A nanobody against a DUF971 domain

A tryptophan sits in a loop near the end of our target, a DUF971 domain-containing protein from Bradymonadaceae. It is the bulkiest residue in a site that also takes in hydrophobic helix residues and strands rich in acidic side chains. The binder is a 119-residue nanobody.

Target sequence: MSWHPHPTEIRALEDEGILRIKFSDDEEFDYDTVILRGYCPCAVCQGHGSRPLKWNPPKRKSQIVVDDIGQVGNYAMCIAWEDGHNTGVYSWEFLREIVEKPEQIFEEWPVEFEGLDS

Starting nanobody: EVQLLESGGGLVQPGGSLRLSCAASGRTISGLIMAWFRQAPGKERELVSEIYLGGGTNYADSVKGRFTISRDNSKNTLYLQMNSLKPEDTAVYYCNARYPYGNPRYRYWGQGTLVTVSS

Predicted starting complex, target first:
Amino acid sequence: MSWHPHPTEIRALEDEGILRIKFSDDEEFDYDTVILRGYCPCAVCQGHGSRPLKWNPPKRKSQIVVDDIGQVGNYAMCIAWEDGHNTGVYSWEFLREIVEKPEQIFEEWPVEFEGLDS
Amino acid sequence: EVQLLESGGGLVQPGGSLRLSCAASGRTISGLIMAWFRQAPGKERELVSEIYLGGGTNYADSVKGRFTISRDNSKNTLYLQMNSLKPEDTAVYYCNARYPYGNPRYRYWGQGTLVTVSS
């Protein structure tokens, strides 16, 4: 029950604005940083809520540029964004749910994203 | 449901330029990953360029420096500026829209527009 596919490679492709993650089951997925930030699961972004996660559209480029990625235990990563936001914990299970069943975990899916402010 | 309608194809001499357009209807393109693909006779459809939600782009090596993808959200339209065209660019060009994730019904294709580069 406790074992799940875990990342074997994580690449930030800054020019594209994606995070490319290869998992131990040989699946590889591209995560759009707009989606990762706009649905950041942390309490600052979501308040006291649980699923489905609310859409908080990013406004500025610095909110979607990955500054650093840290490991949290054996089950998740934390993303530090260029704007200083760093409170989101993205479990391996959550990362798989994003690609497999986004409509079950996200409010307002598919999103209406008007783009960055400037 | 998203409908995509390409235009701007035609016959052009080597070294010439064309601008392809893809008008979208049904929903805004700003929440979609937009792309151009092309298919030359007897070949598989290939990715030409992609533009992501945050505005980042990717290009096939064969078109870098010559082609530019862009979008105008106010007109709900995707563009491909093609400069320094070569005979090898001859193909039917397809507009593509997709959500980053989810089931295949969130992938949409246009009908294609023919670009012929010939002297």

Residues are numbered sequentially along each chain, without an antibody numbering scheme. Every structure and every effect on binding here is computed, and none is measured.

At the start, the nanobody's CDR3 lies against that tryptophan, W109, and the target's helix residues I35, I98 and V99. CDR2 meets the target around E16, I18 and D32, while CDR1 runs along the target loop from V111 to F113. Each round mutates the parent, meaning the best design so far, and is compared with it.

1. What does L53N do in CDR2? The leucine rests against the target's D32, V34 and I35, and its backbone hydrogen-bonds to D32. Computed binding goes down sharply, and we keep the parent. The mutant cannot be placed reliably on the target, so there are no new contacts to read. Asparagine is close to leucine in size but polar, and probably makes a poor cover for the greasy V34 and I35.

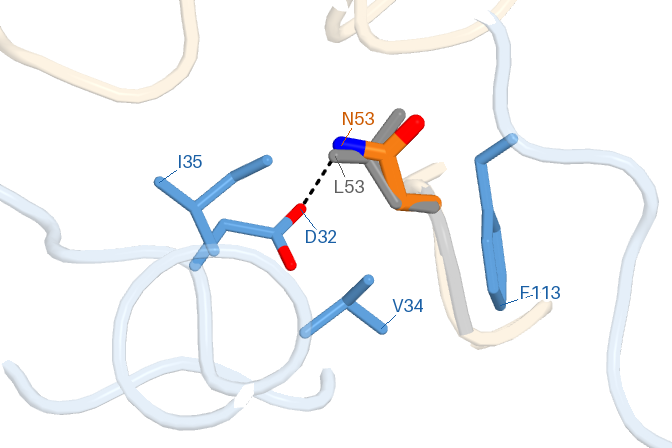
L53N near target D32, V34, I35 and F113, with the old side chain in gray, the new one in orange and target residues in blue. Each close-up shows one of several predicted models, with close polar atoms joined by dashes; the text goes by what most predictions agree on, which may be fewer bonds.

2. What follows from P100G in CDR3, where the proline leans on the target's W109? The mutation is predicted to be advantageous and enters the parent. G100 and the binder's G102 now form backbone-to-backbone hydrogen bonds with target D32 and D30. The binder's R98 gains a salt bridge to D30, though it also nears the positive target residue R20, and the binder's Y101 lets go of Y31, D32 and I35. Glycine has the flexibility and backbone NH that proline lacks, which probably lets the loop pair with the target's strand.

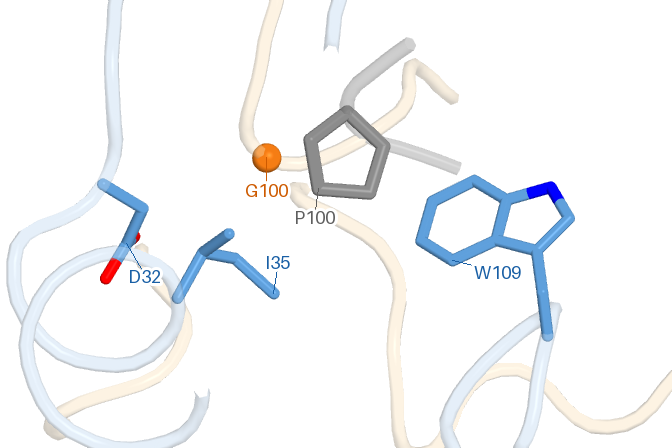
P100G with target residues D32, I35 and W109.

3. How do Y52F and Y101L fare together? Y52 in CDR2 touches the target's E16 and I18, and Y101 in CDR3 touches its I98, V99, P102 and W109. Computed binding goes up, and both mutations are carried forward. F52 keeps the same partners, while L101 nestles among target Y31, I35, I98, F106 and W109. A compact, nonpolar leucine plausibly suits this hydrophobic pocket, but we cannot divide the credit between the two mutations.

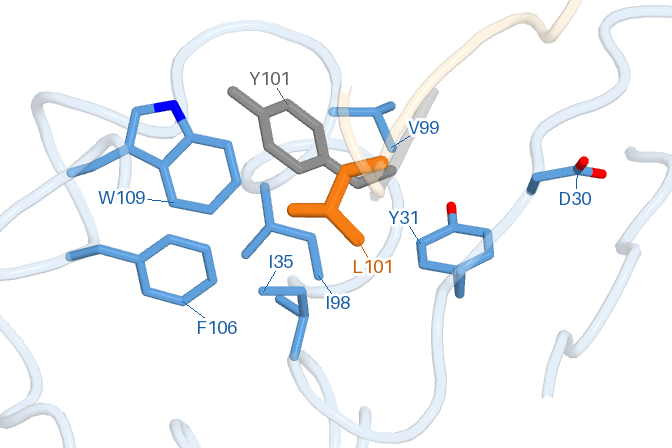
Y101L with target residues including Y31, I35, I98, F106 and W109.

4. What about T28H in CDR1, where the threonine by now only grazes the target's E112? This is predicted to be damaging, so the threonine stays. The histidine does settle against E112, and the contacts do not explain the loss. A closer touch need not mean a better design.

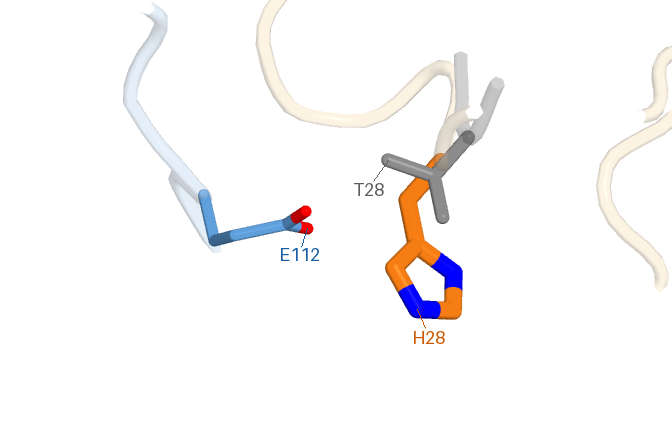
T28H beside target residue E112.

5. What happens when L101G removes the side chain that sits among the target's Y31, I35, I98, F106 and W109? Computed binding falls steeply, and the parent stands. G101 makes a backbone hydrogen bond with target V99, and the binder's S30 settles against F113. However, the binder's G102 loses its bond to D30 and its N103 leaves F29. The likely cost is an unfilled pocket and a loop that slips without its anchor.

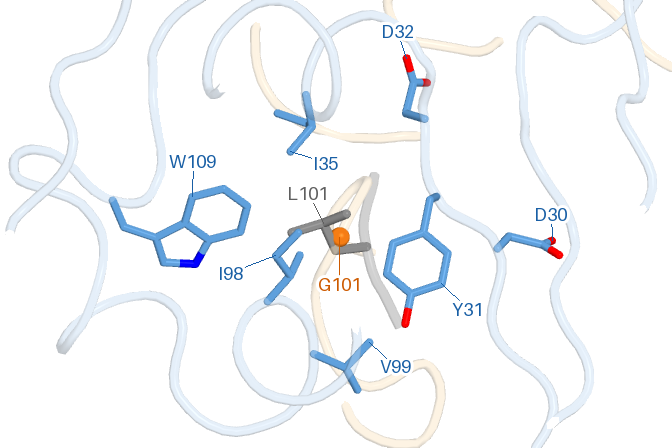
L101G with target residues including Y31, I35, I98, V99 and W109.

6. What should we expect from Y106A, at a CDR3 tyrosine that has no lasting contact with the target? Computed binding goes up, and this design becomes the parent. The alanine stays clear of the target too, so contacts offer no explanation. An indirect effect on the shape of CDR3 is possible, but that is a guess.

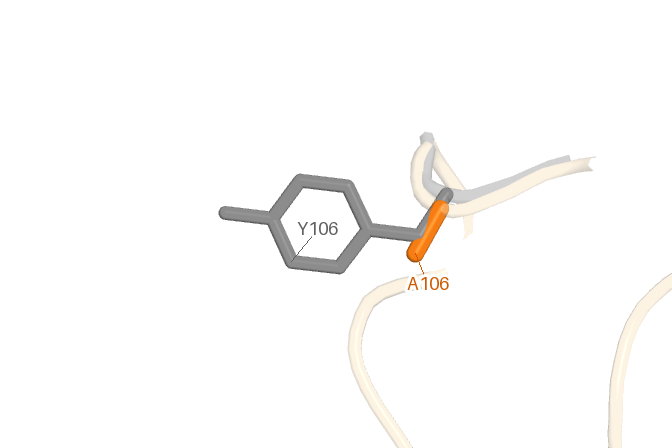
Y106A, with no target residue near enough to be drawn.

7. How does F52H, which swaps one ring for another, play out against the target's E16 and I18? It is predicted to be very damaging and is dropped. Histidine touches both residues as phenylalanine did, and the binder's N58 even gains a hydrogen bond to E16. The list of partners does not account for the result, though the smaller, more polar ring may cover I18 less well.

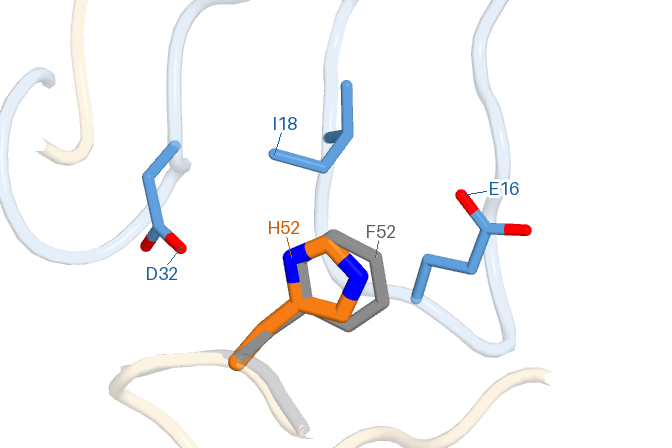
F52H with target residues E16, I18 and D32.

8. What comes of R27G in CDR1, where the arginine now lies along the target's P110? Computed binding goes down, and we keep R27. Glycine has no persistent partner on the target. The arginine's long side chain probably supplies useful contact, and its positive charge may also suit this acidic stretch.

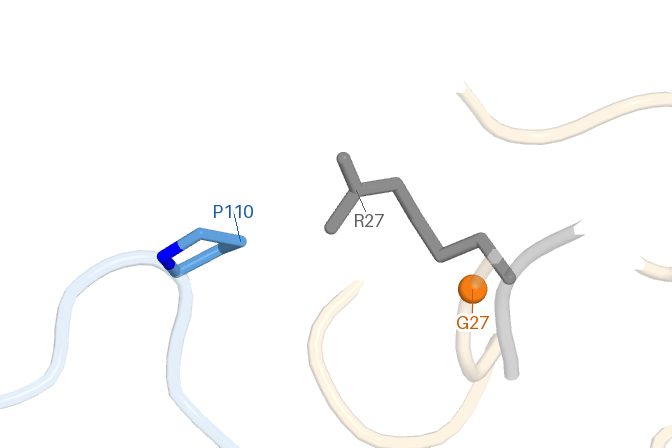
R27G beside target residue P110.

9. Where does the pair R27N and F52W take us? R27 rests on the target's P110, and F52 on its E16 and I18. The combination is predicted to be severely damaging, and neither mutation is kept. N27 only brushes P110, and W52 holds E16 but not I18. The binder's S30 gains contact with E112, while its Y99 comes away from W109 and P110. Lost nonpolar contact is a plausible cause, but this round alone cannot tell us which mutation is responsible.

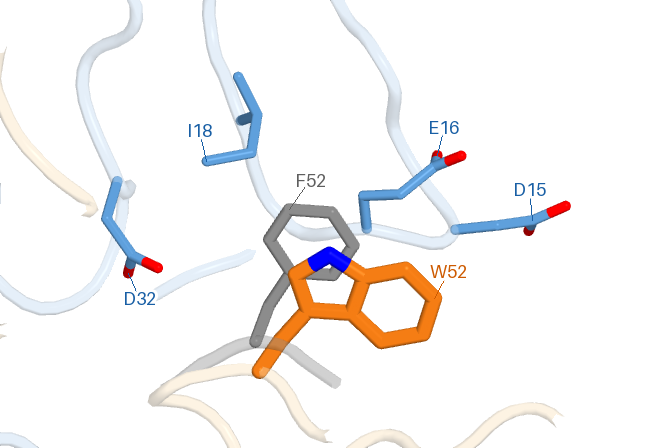
F52W with target residues D15, E16, I18 and D32.

10. And what does F52W do alone, replacing the ring that lies on the target's E16 and I18? Computed binding again drops sharply, leaving the parent in place. Tryptophan touches only E16, and over in CDR3, Y99 loses the target's W109 and N103 loses F29. So this mutation is enough for a large predicted loss without R27N. The double ring may be too big for the spot, shifting how the whole nanobody sits.

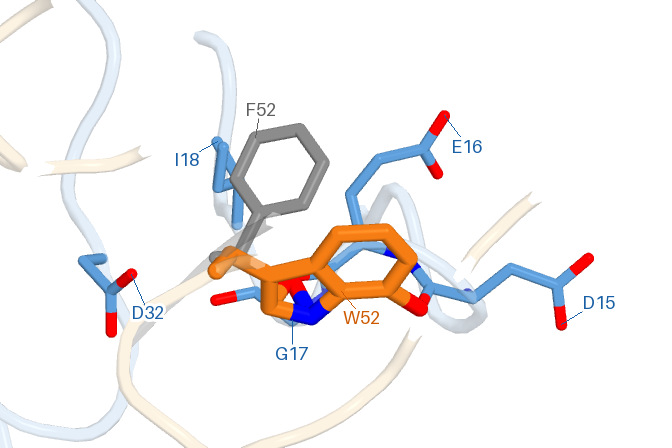
F52W with target residues D15, E16, G17, I18 and D32.

11. What is the effect of G31E with L101F? G31 in CDR1 lightly touches the target's V111 and F113, and L101 fills the hydrophobic pocket. Computed binding goes far down, and the pair is discarded. E31 meets target P110, V111 and E112, putting two negative charges close together. F101 retains the leucine's partners and adds target V99 and P102, but the binder's N103 and P104 lose F29 and D30. Charge repulsion, crowding in the pocket or both could be at work.

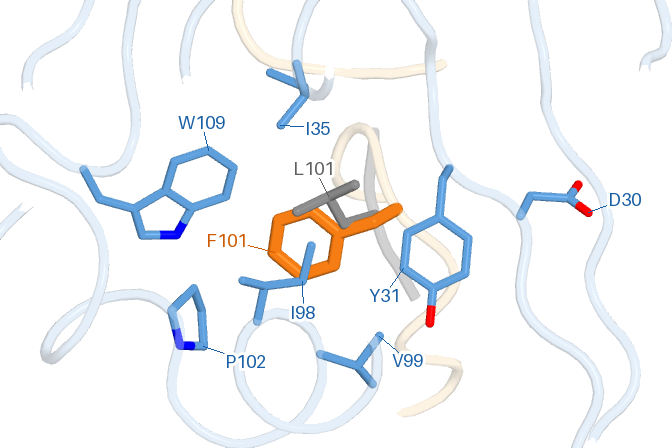
L101F with target residues including Y31, I35, I98, V99 and W109.

12. What if L53F arrives with R98H? L53 covers the target's D32, V34 and I35, while the binder's R98 forms the salt bridge to D30 near R20. The prediction is heavy damage, and the parent is unchanged. No dependable bound arrangement emerges. Phenylalanine may be too bulky for the leucine's place, and a short, mostly neutral histidine would be unlikely to keep the salt bridge, but the two effects cannot be separated.

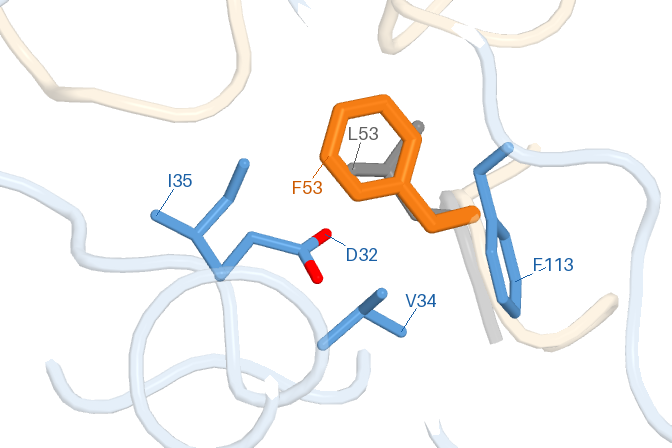
L53F with target residues D32, V34, I35 and F113.

13. What does G102Y do to a CDR3 glycine whose backbone bonds to that of the target's D30? Computed binding goes down by a wide margin, so the glycine remains. The tyrosine loses that bond and only skims target V99, which the binder's L101 now also touches. The binder's P104 leaves D30, and its R98 moves away from R20. A large side chain seems to push the loop off its position along the strand.

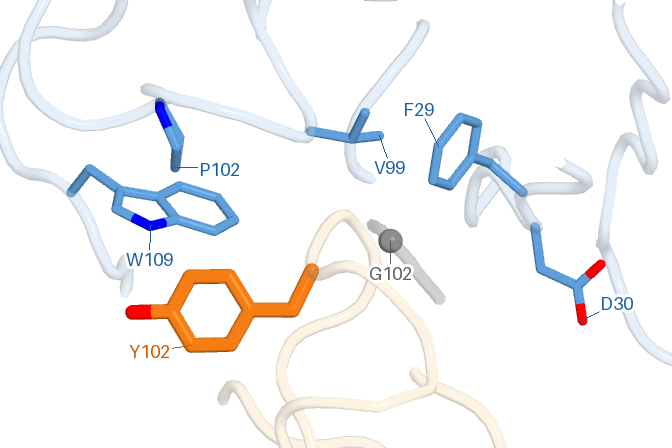
G102Y with target residues including F29, D30 and V99.

14. How about F52Y with G102A, each adding very little bulk? F52 contacts the target's E16 and I18, and G102 makes the backbone bond to D30. Together they are predicted to be strongly damaging and are set aside. Y52 keeps both partners, and A102 keeps the bond while also resting against D30, yet the binder's N103 and P104 lose F29 and D30. Even a methyl group may disturb this turn, although the restored hydroxyl at position 52 could share the blame.

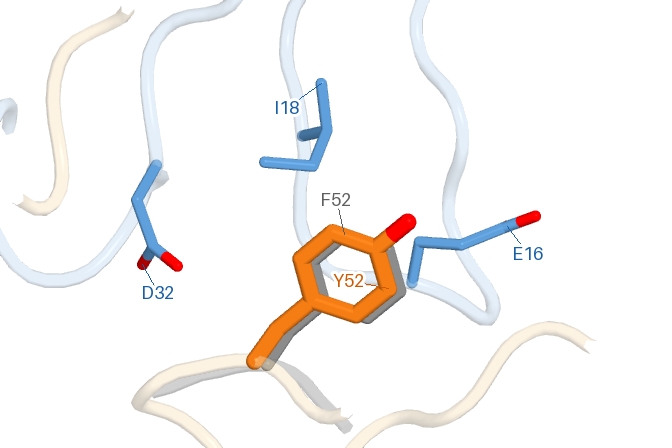
F52Y with target residues E16, I18 and D32.

15. What happens with the neighboring mutations L101W and G102M, at the pocket leucine and the glycine bonded to the target's D30? Computed binding goes down steeply, and we stay with the parent. W101 reaches target L36 but misses W109, while M102 gives up the D30 bond and lies against target I98, P102, F106 and W109. The binder's S30 settles against F113, but its N103 and P104 lose their hold. The two large side chains appear to share the pocket at the expense of the strand pairing, and neither can be singled out.

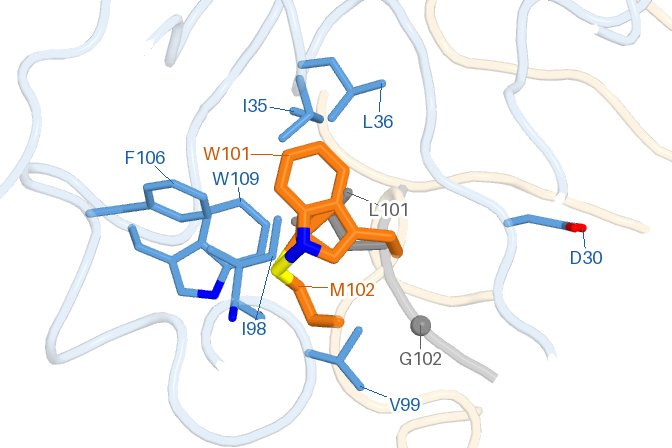
L101W and G102M with target residues including D30, I35, L36, I98, F106 and W109.

16. What does G102F bring to the same glycine, with its backbone bond to the target's D30? It is predicted to be highly damaging and is not adopted. The bond survives and the ring lies against target F29, but the binder's N103 and P104 lose F29 and D30, and its R98 draws away from R20. Every design with a side chain at 102 has lost the P104 contact, which suggests that glycine matters for the shape of the turn as well as for the bond.

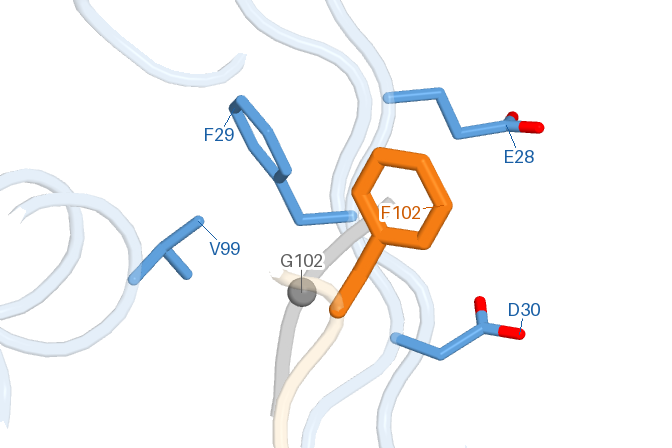
G102F with target residues E28, F29, D30 and V99.

17. How does Y99W fare in CDR3, where the tyrosine lies across the target's W109 and P110? Computed binding falls a long way, and Y99 is retained. The new tryptophan keeps P110 but loses W109. Its larger ring system probably cannot sit at an angle that reaches both.

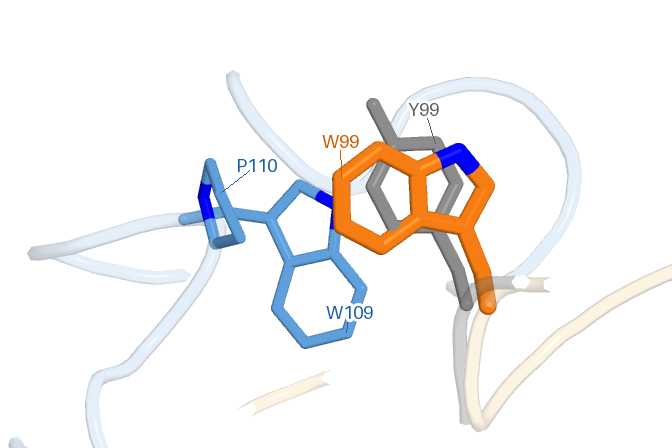
Y99W with target residues W109 and P110.

18. What results from S30G with L101R? S30 in CDR1 hydrogen-bonds to the backbone of the target's F113, and L101 occupies the hydrophobic pocket. The pair is predicted to be very damaging, and the parent holds. G30, lacking a hydroxyl, merely brushes F113. R101 touches target I98, V99, P102 and W109 but misses Y31, I35 and F106. A charged group is probably ill suited to that pocket, though the lost hydrogen bond may also contribute.

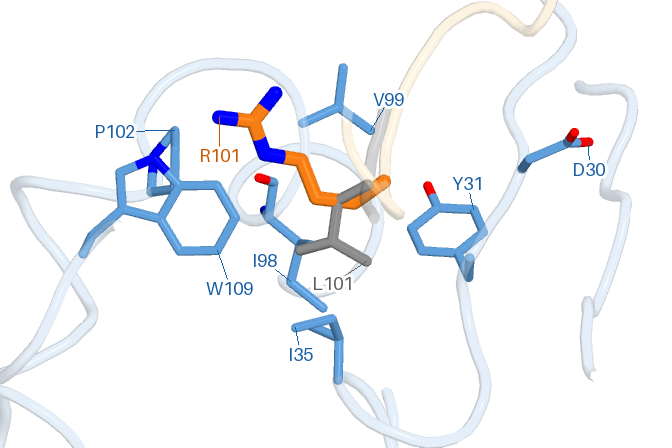
L101R with target residues including Y31, I35, I98, V99 and W109.

The best design overall is the parent from round 6, carrying Y52F, P100G, Y101L and Y106A. Its computed binding is far above that of the starting nanobody, and its interface is predicted with confidence.

Final nanobody: EVQLLESGGGLVQPGGSLRLSCAASGRTISGLIMAWFRQAPGKERELVSEIFLGGGTNYADSVKGRFTISRDNSKNTLYLQMNSLKPEDTAVYYCNARYGLGNPRARYWGQGTLVTVSS

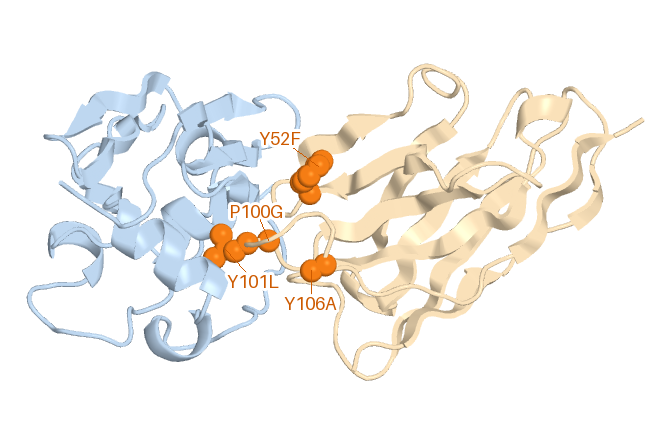
The whole final complex, with the target in pale blue, the binder in pale orange and the side chains that differ from the start as orange spheres.

So what does this target want? The predictions favor a CDR3 with glycines at 100 and 102, whose backbones pair with the target's D32 and D30, and between them a leucine that fills the pocket of Y31, I35, I98, F106 and W109. Around this core, the best design sets Y99 across the target's W109 and P110, bridges R98 to D30, and rests N103 and P104 on F29 and D30. Alanine is preferred to tyrosine at binder position 106, for reasons the contacts do not reveal.

In CDR2, the predictions favor moderately sized nonpolar side chains: phenylalanine at 52 against the target's I18, and leucine at 53 over V34 and I35. In CDR1, they favor keeping R27 along the target's P110 and threonine over histidine at 28, with S30 bonded to the backbone of F113.

They weigh against proline at binder position 100, an aromatic side chain at 102, glycine at 101, asparagine at 53, histidine at 52, and tryptophan at 52 or 99. Alanine or methionine at 102, a large or charged residue at 101, and an acid facing the target's E112 also look risky, though that evidence comes from paired mutations.